Scientist: The target is a DUF3297 family protein from Comamonadaceae: MSESNATRPALPDHLSIDPRSPHHVAAVFEHDIGIRFNGKERSDVEEYCVSEGWIKVPAGKTVDRKGRPLLLKLKGQVEAFYR

The starting binder is a nanobody: QVQLVESGGGLVQAGDSLRLSCAASGRTSDIRGMAWFRQAPGKEREFVAAIYWYYDYTYYADSVRGRFTISKDNAKNTVNLRMNSLKSEDTAIYYCAANELGINSLPPKPSRYSYWGQGTQVTVSS

The structures and binding effects here may be plausible, but all are computed, not measured.

Numbering sequentially along each chain, what does S29->Q/Y57->L do to the binder?

Colleague: It ranks about level with the starting design, which remains the incumbent. In CDR1, Q29 rests against target K61 just as serine does. In CDR2, Y57 lies against target P19, H24, A26 and F29 and hydrogen-bonds to the A26 backbone. Leucine keeps H24 and F29 and adds I17, while binder Y59 takes over the hydrogen bond, which may offset the missing hydroxyl.

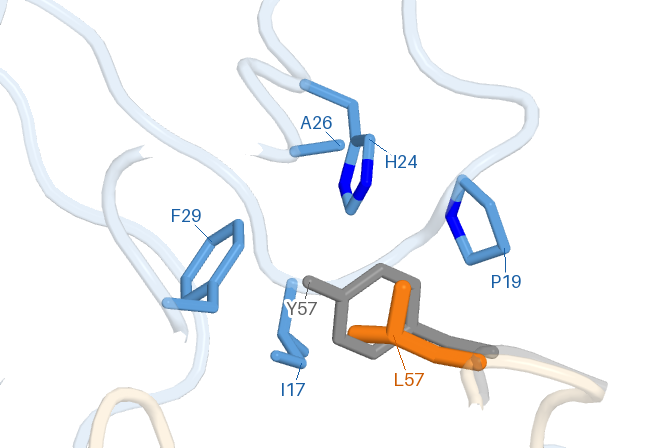
Y57->L beside target I17, P19, H24, A26 and F29, with the old side chain gray, the new one orange and target residues blue. Throughout, dashed lines are the polar contacts of just the one model drawn; the discussion ignores those that don't recur across predictions.

Scientist: How about Y57->F/Y59->R, both in CDR2?

Colleague: Predicted binding is essentially unchanged, so the incumbent stays. Phenylalanine meets target I17 and F29 but cannot make tyrosine's hydrogen bond. Binder Y59 leans on target E30, whereas R59 only grazes it and F29, forming no salt bridge despite the opposite charge.

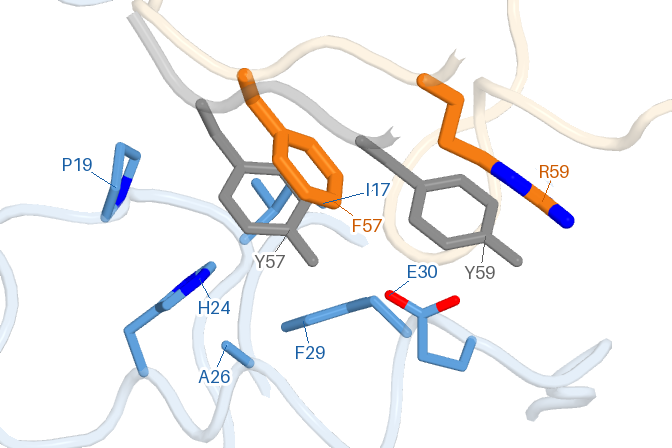
Y57->F/Y59->R with target I17, P19, H24, A26, F29 and E30.

Scientist: And Y57->D/R112->G?

Colleague: This variant also ranks alongside the incumbent and is set aside. D57 makes no lasting contact, and glycine in CDR3 gives up R112's salt bridge to target D32, though it also removes a positive charge near target R83. Binder Y55 replaces Y52 as hydrogen-bond partner to target E46, and binder E100 bonds to target S43. Such rearrangements may cushion the losses.

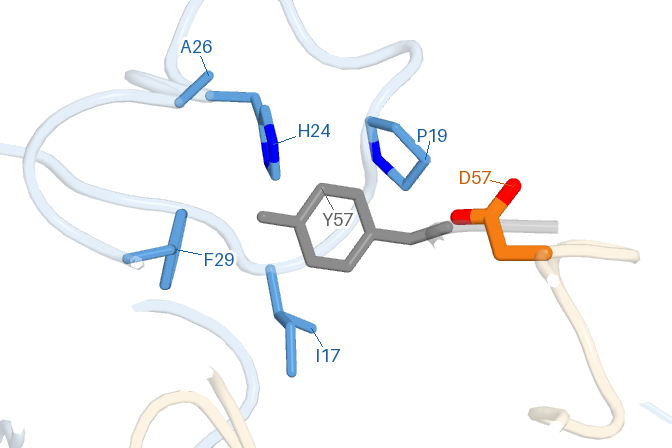
Y57->D near target I17, P19, H24, A26 and F29.

Scientist: What happens with Y57->L/I103->R?

Colleague: It is expected to be a weaker binder, and we keep the incumbent. The variant cannot be placed reliably, so its contacts are unknown. In the incumbent, CDR3's I103 nestles among target L15, F29, I33, I35 and Y48, with a backbone hydrogen bond to V45. Since L57 is tolerated alongside Q29, I suspect the arginine, whose charge would be costly to bury in that hydrophobic pocket.

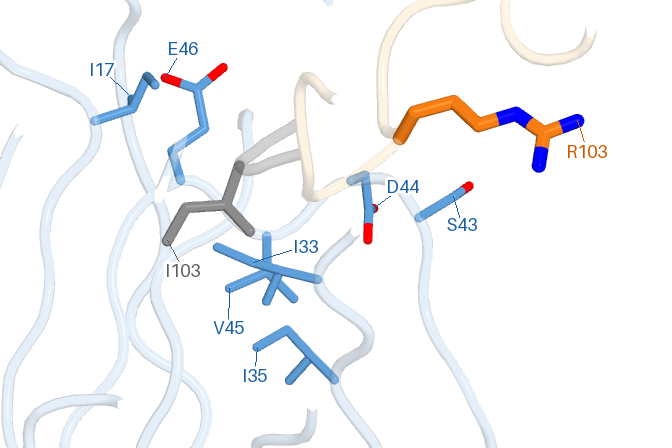
I103->R laid onto the incumbent's pose, with target I17, I33, I35, S43, D44, V45 and E46.

Scientist: Take Y57->E/L101->I.

Colleague: By the model, it is about as likely to bind as the incumbent, which holds. Of tyrosine's partners, E57 retains only target P19. In CDR3, L101 sits against target S43, while isoleucine just brushes I17, S43, D44 and E46. Binder R32 gains a hydrogen bond to the target G60 backbone. Position 57 seems permissive in this background.

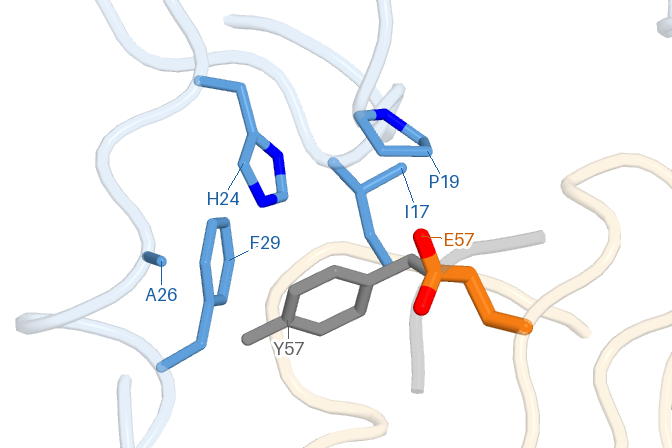
Y57->E alongside target I17, P19, H24, A26 and F29.

Scientist: What about I103->V alone?

Colleague: The ranking hardly moves, and I103 stays. Valine, a carbon shorter, lies against target E46, without isoleucine's pocket contacts or its backbone bond to V45. The contacts don't explain why that costs so little.

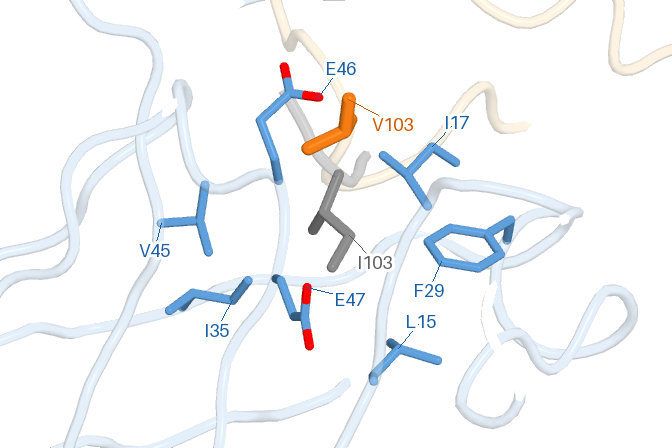
I103->V among target L15, I17, F29, I35, V45, E46 and E47.

Scientist: How does S29->F/Y52->R fare?

Colleague: It is predicted to bind far more tightly and becomes the incumbent. Where serine reaches only target K61, the binder's new F29 spreads across G60, K61, V63 and P69. In CDR2, Y52 touches target I17 and hydrogen-bonds to E46. Arginine lies along target I17 and F29 and hydrogen-bonds to H24 and the I17 backbone, while binder Y55 takes up E46. A ring covering nonpolar surface and a long hydrogen-bond donor could both help, but this variant cannot divide the credit.

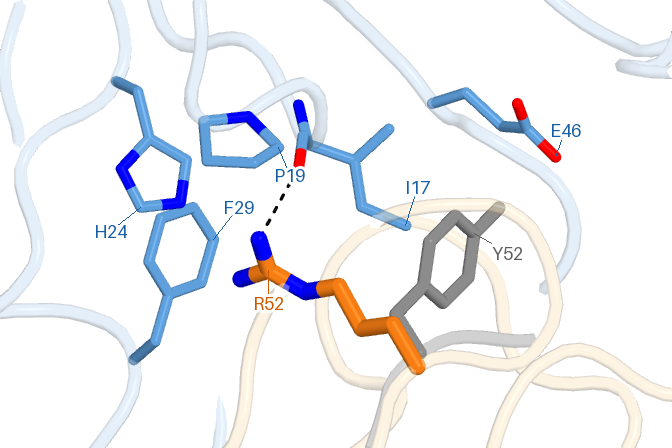
Y52->R with target I17, P19, H24, F29 and E46.

Scientist: From there, what does L106->I/K109->N do in CDR3?

Colleague: That ranks better, so both substitutions carry forward. L106 has no persistent partner, and isoleucine lightly touches target F29. K109 forms a salt bridge with target D32, which asparagine merely skims. The contacts don't account for the gain, and neither substitution can claim it alone.

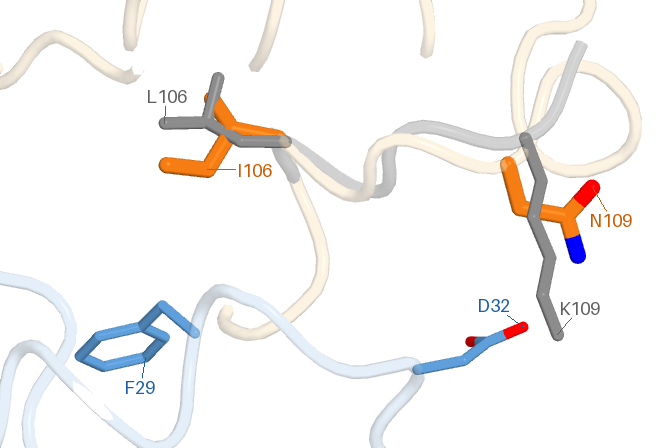
L106->I/K109->N next to target F29 and D32.

Scientist: And Y54->L, in CDR2?

Colleague: The model makes it much less likely to bind, so tyrosine stays. Y54 lies against target R68 and P69, with a hydrogen bond to R68 involving backbone. Leucine holds only P69. Binder F29 also loses target P69, and binder R32 loses its salt bridge to target E46. I infer that the broad ring both fits this target loop and steadies the neighboring CDR1 contacts.

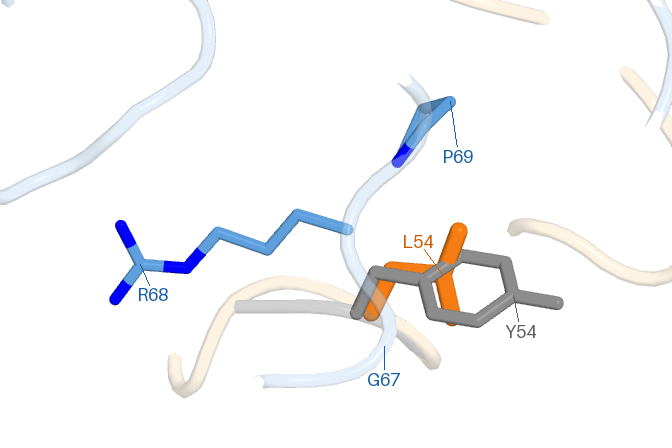
Y54->L against target G67, R68 and P69.

Scientist: What comes of L101->I/I106->P?

Colleague: A much weaker binder is expected, and the incumbent is unchanged. Either residue at 101 only grazes target S43, while proline at 106 trades a light touch on target F29 for H31 and D32. Elsewhere, binder F29 leaves target P69, binder D30 loses a salt bridge to target K61, and binder R52 loses its bond to the target I17 backbone. Proline's constrained backbone may reshape CDR3 and shift the whole fit, though the substitutions aren't separated.

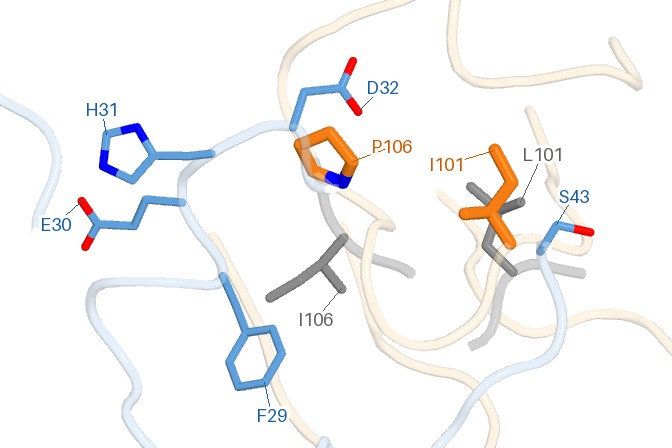
L101->I/I106->P with target F29, E30, H31, D32 and S43.

Scientist: Suppose the only substitution is L101->F.

Colleague: It ranks far below the incumbent, which keeps its leucine. Phenylalanine makes fuller contact with target S43, and binder Y59 gains target F29. However, binder F29 slips off target P69, and binder R112 moves off target R83. The bulky ring may nudge the nanobody out of position, although these small shifts don't fully explain so large a drop.

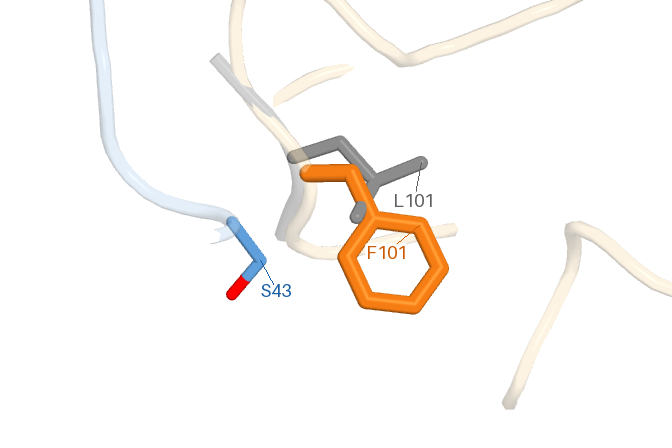
L101->F beside target S43.

Scientist: How about Y54->L/N109->K?

Colleague: This is predicted to bind more weakly, and neither substitution is kept. L54 again holds target P69 without R68, and binder F29 again loses P69. Lysine restores the salt bridge to target D32, which asparagine only brushes. The setback is smaller than with Y54->L alone, so lysine may partly compensate, which cautions against crediting N109 for the earlier gain.

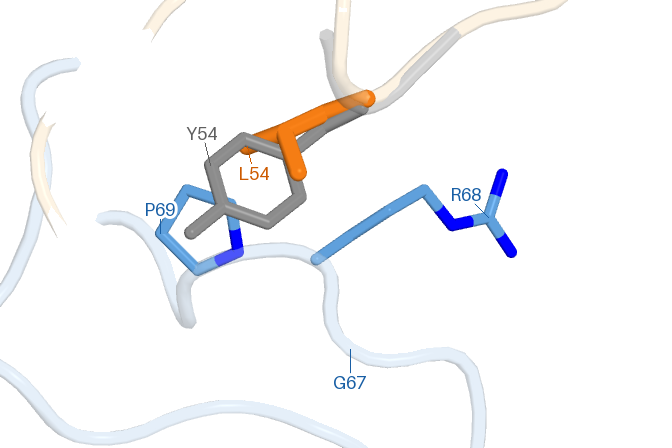
Y54->L near target G67, R68 and P69.

Scientist: What does P107->V do in CDR3?

Colleague: It is expected to be a stronger binder and takes over as incumbent. Proline has no stable hold on the target, whereas valine rests against D32. Binder P108 now meets target E30, binder Y59 hydrogen-bonds to that same glutamate, and binder I103 adds target I17. Some contacts go, including binder Y55's bond to target E46. Releasing proline's backbone constraint plausibly lets the loop settle closer to the target.

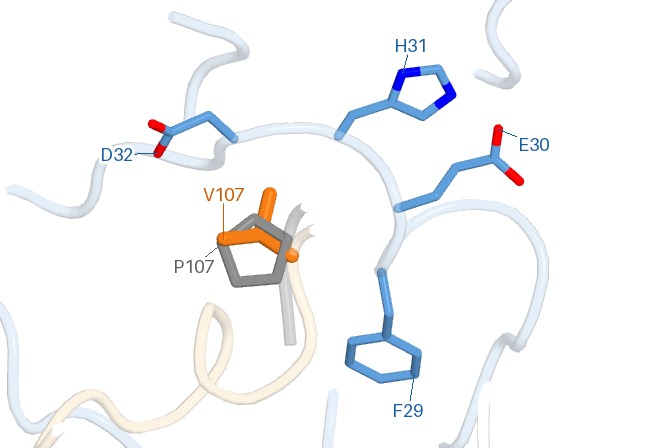
P107->V with target F29, E30, H31 and D32.

Scientist: And F29->I/Y54->P on the binder?

Colleague: That variant ranks far worse and is dropped. It yields no trustworthy placement, so I can only describe what is removed: the F29 ring over target K61, V63 and P69, and the Y54 ring against target R68 and P69. Losing both probably undermines the grip on this loop, and proline may also distort CDR2.

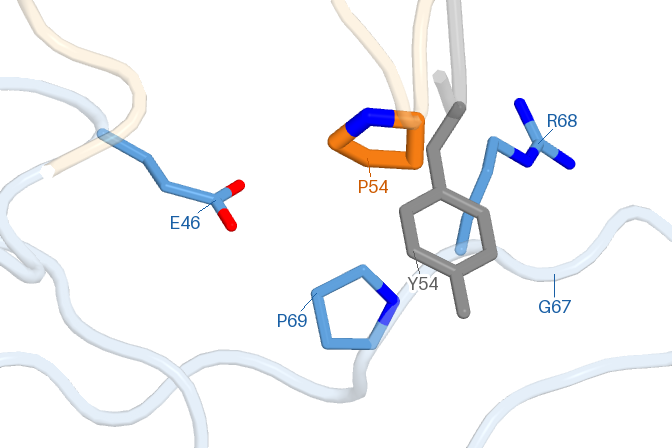
Y54->P shown with target E46, G67, R68 and P69.

Scientist: What about R32->S/P108->L?

Colleague: By the model, it is far less likely to bind, so the incumbent stands. Its position on the target is too uncertain to read contacts from. In the incumbent, CDR1's R32 forms a salt bridge with target E46, and CDR3's P108 sits against target E30. Serine is too short and uncharged to replace that bridge, and leucine could loosen the loop. Either might be responsible.

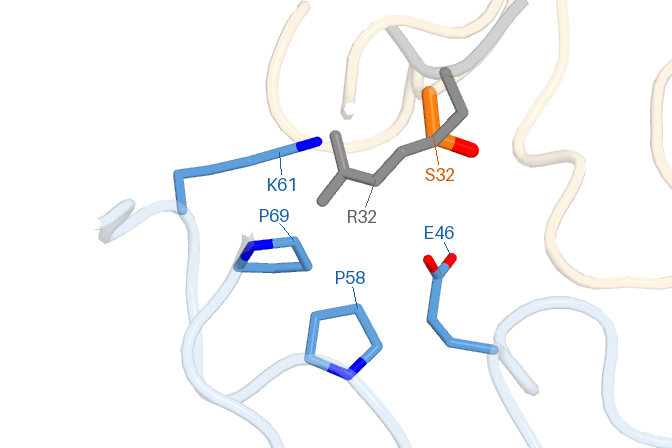
R32->S with target E46, P58, K61 and P69.

Scientist: How does R52->I compare?

Colleague: Weaker binding is predicted, and arginine stays. Isoleucine keeps contact with target I17 but loses target F29 and the hydrogen bonds to H24 and the I17 backbone. Binder Y55 also lets go of I17. As a lone substitution, it suggests that arginine's reach and hydrogen bonding supply something a short hydrophobic side chain cannot.

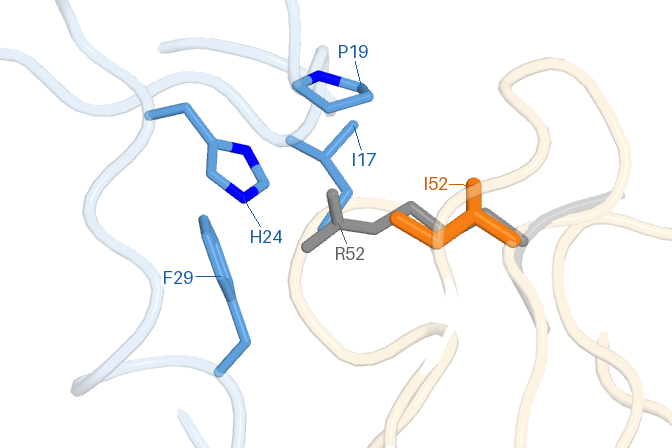
R52->I among target I17, P19, H24 and F29.

Scientist: And Y57->L/N109->Q?

Colleague: It ranks below the incumbent and is not adopted. Y57 lies against target P19 and H24, while leucine swaps P19 for I17. Q109 only skims target E30 and D32, much as asparagine skims D32. Binder R52 turns to a salt bridge with target E46, abandoning target F29 and its hydrogen bonds to H24 and the I17 backbone. Leucine, tolerated earlier beside Y52, may compete with R52 for space, though glutamine's part is not isolated.

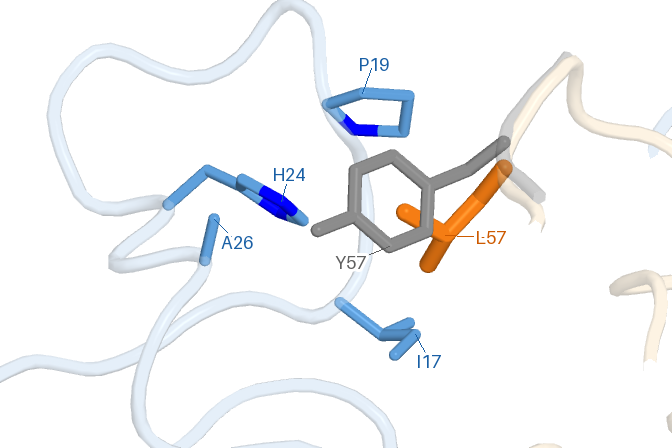
Y57->L beside target I17, P19, H24 and A26.

Scientist: Which design comes out best overall?

Colleague: The one carrying S29->F/Y52->R/L106->I/P107->V/K109->N. It ranks far better than the start and has a confidently predicted interface. Its sequence is: QVQLVESGGGLVQAGDSLRLSCAASGRTFDIRGMAWFRQAPGKEREFVAAIRWYYDYTYYADSVRGRFTISKDNAKNTVNLRMNSLKSEDTAIYYCAANELGINSIVPNPSRYSYWGQGTQVTVSS

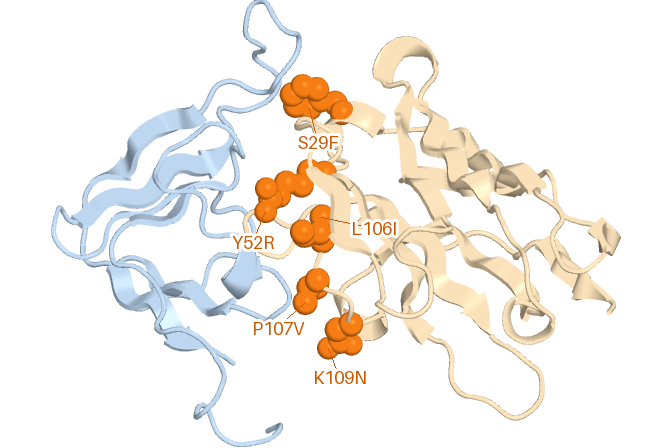
The whole final complex, with the target pale blue, the binder pale orange and the side chains that differ from the start as orange spheres.

Scientist: So what does this target want from a binder?

Colleague: The predictions favor aromatic rings at binder positions 29 and 54, covering target K61, V63, R68 and P69, with the clearest evidence for Y54. They favor a long hydrogen-bond donor at binder 52, where arginine reaches target H24 and the I17 backbone. Binder R32 pairs with target E46 and looks worth keeping, though it is never changed alone.

In CDR3, binder 103 appears to suit a branched hydrophobic side chain. Isoleucine fills the pocket lined by target L15, I17, F29, I33, I35 and Y48, and valine is tolerated in the starting design. Backbone hydrogen bonds from binder G102 and I103 to target S43 and V45 hold the loop alongside. Valine is preferred to proline at binder 107, beside target D32.

The predictions argue against leucine at binder 54, isoleucine at 52 and phenylalanine at 101. Less certainly, since each comes with another substitution, they disfavor arginine at 103 and proline at 54 or 106. Binder 57 accepts varied side chains early on, but with R52 in place they favor leaving its tyrosine alone.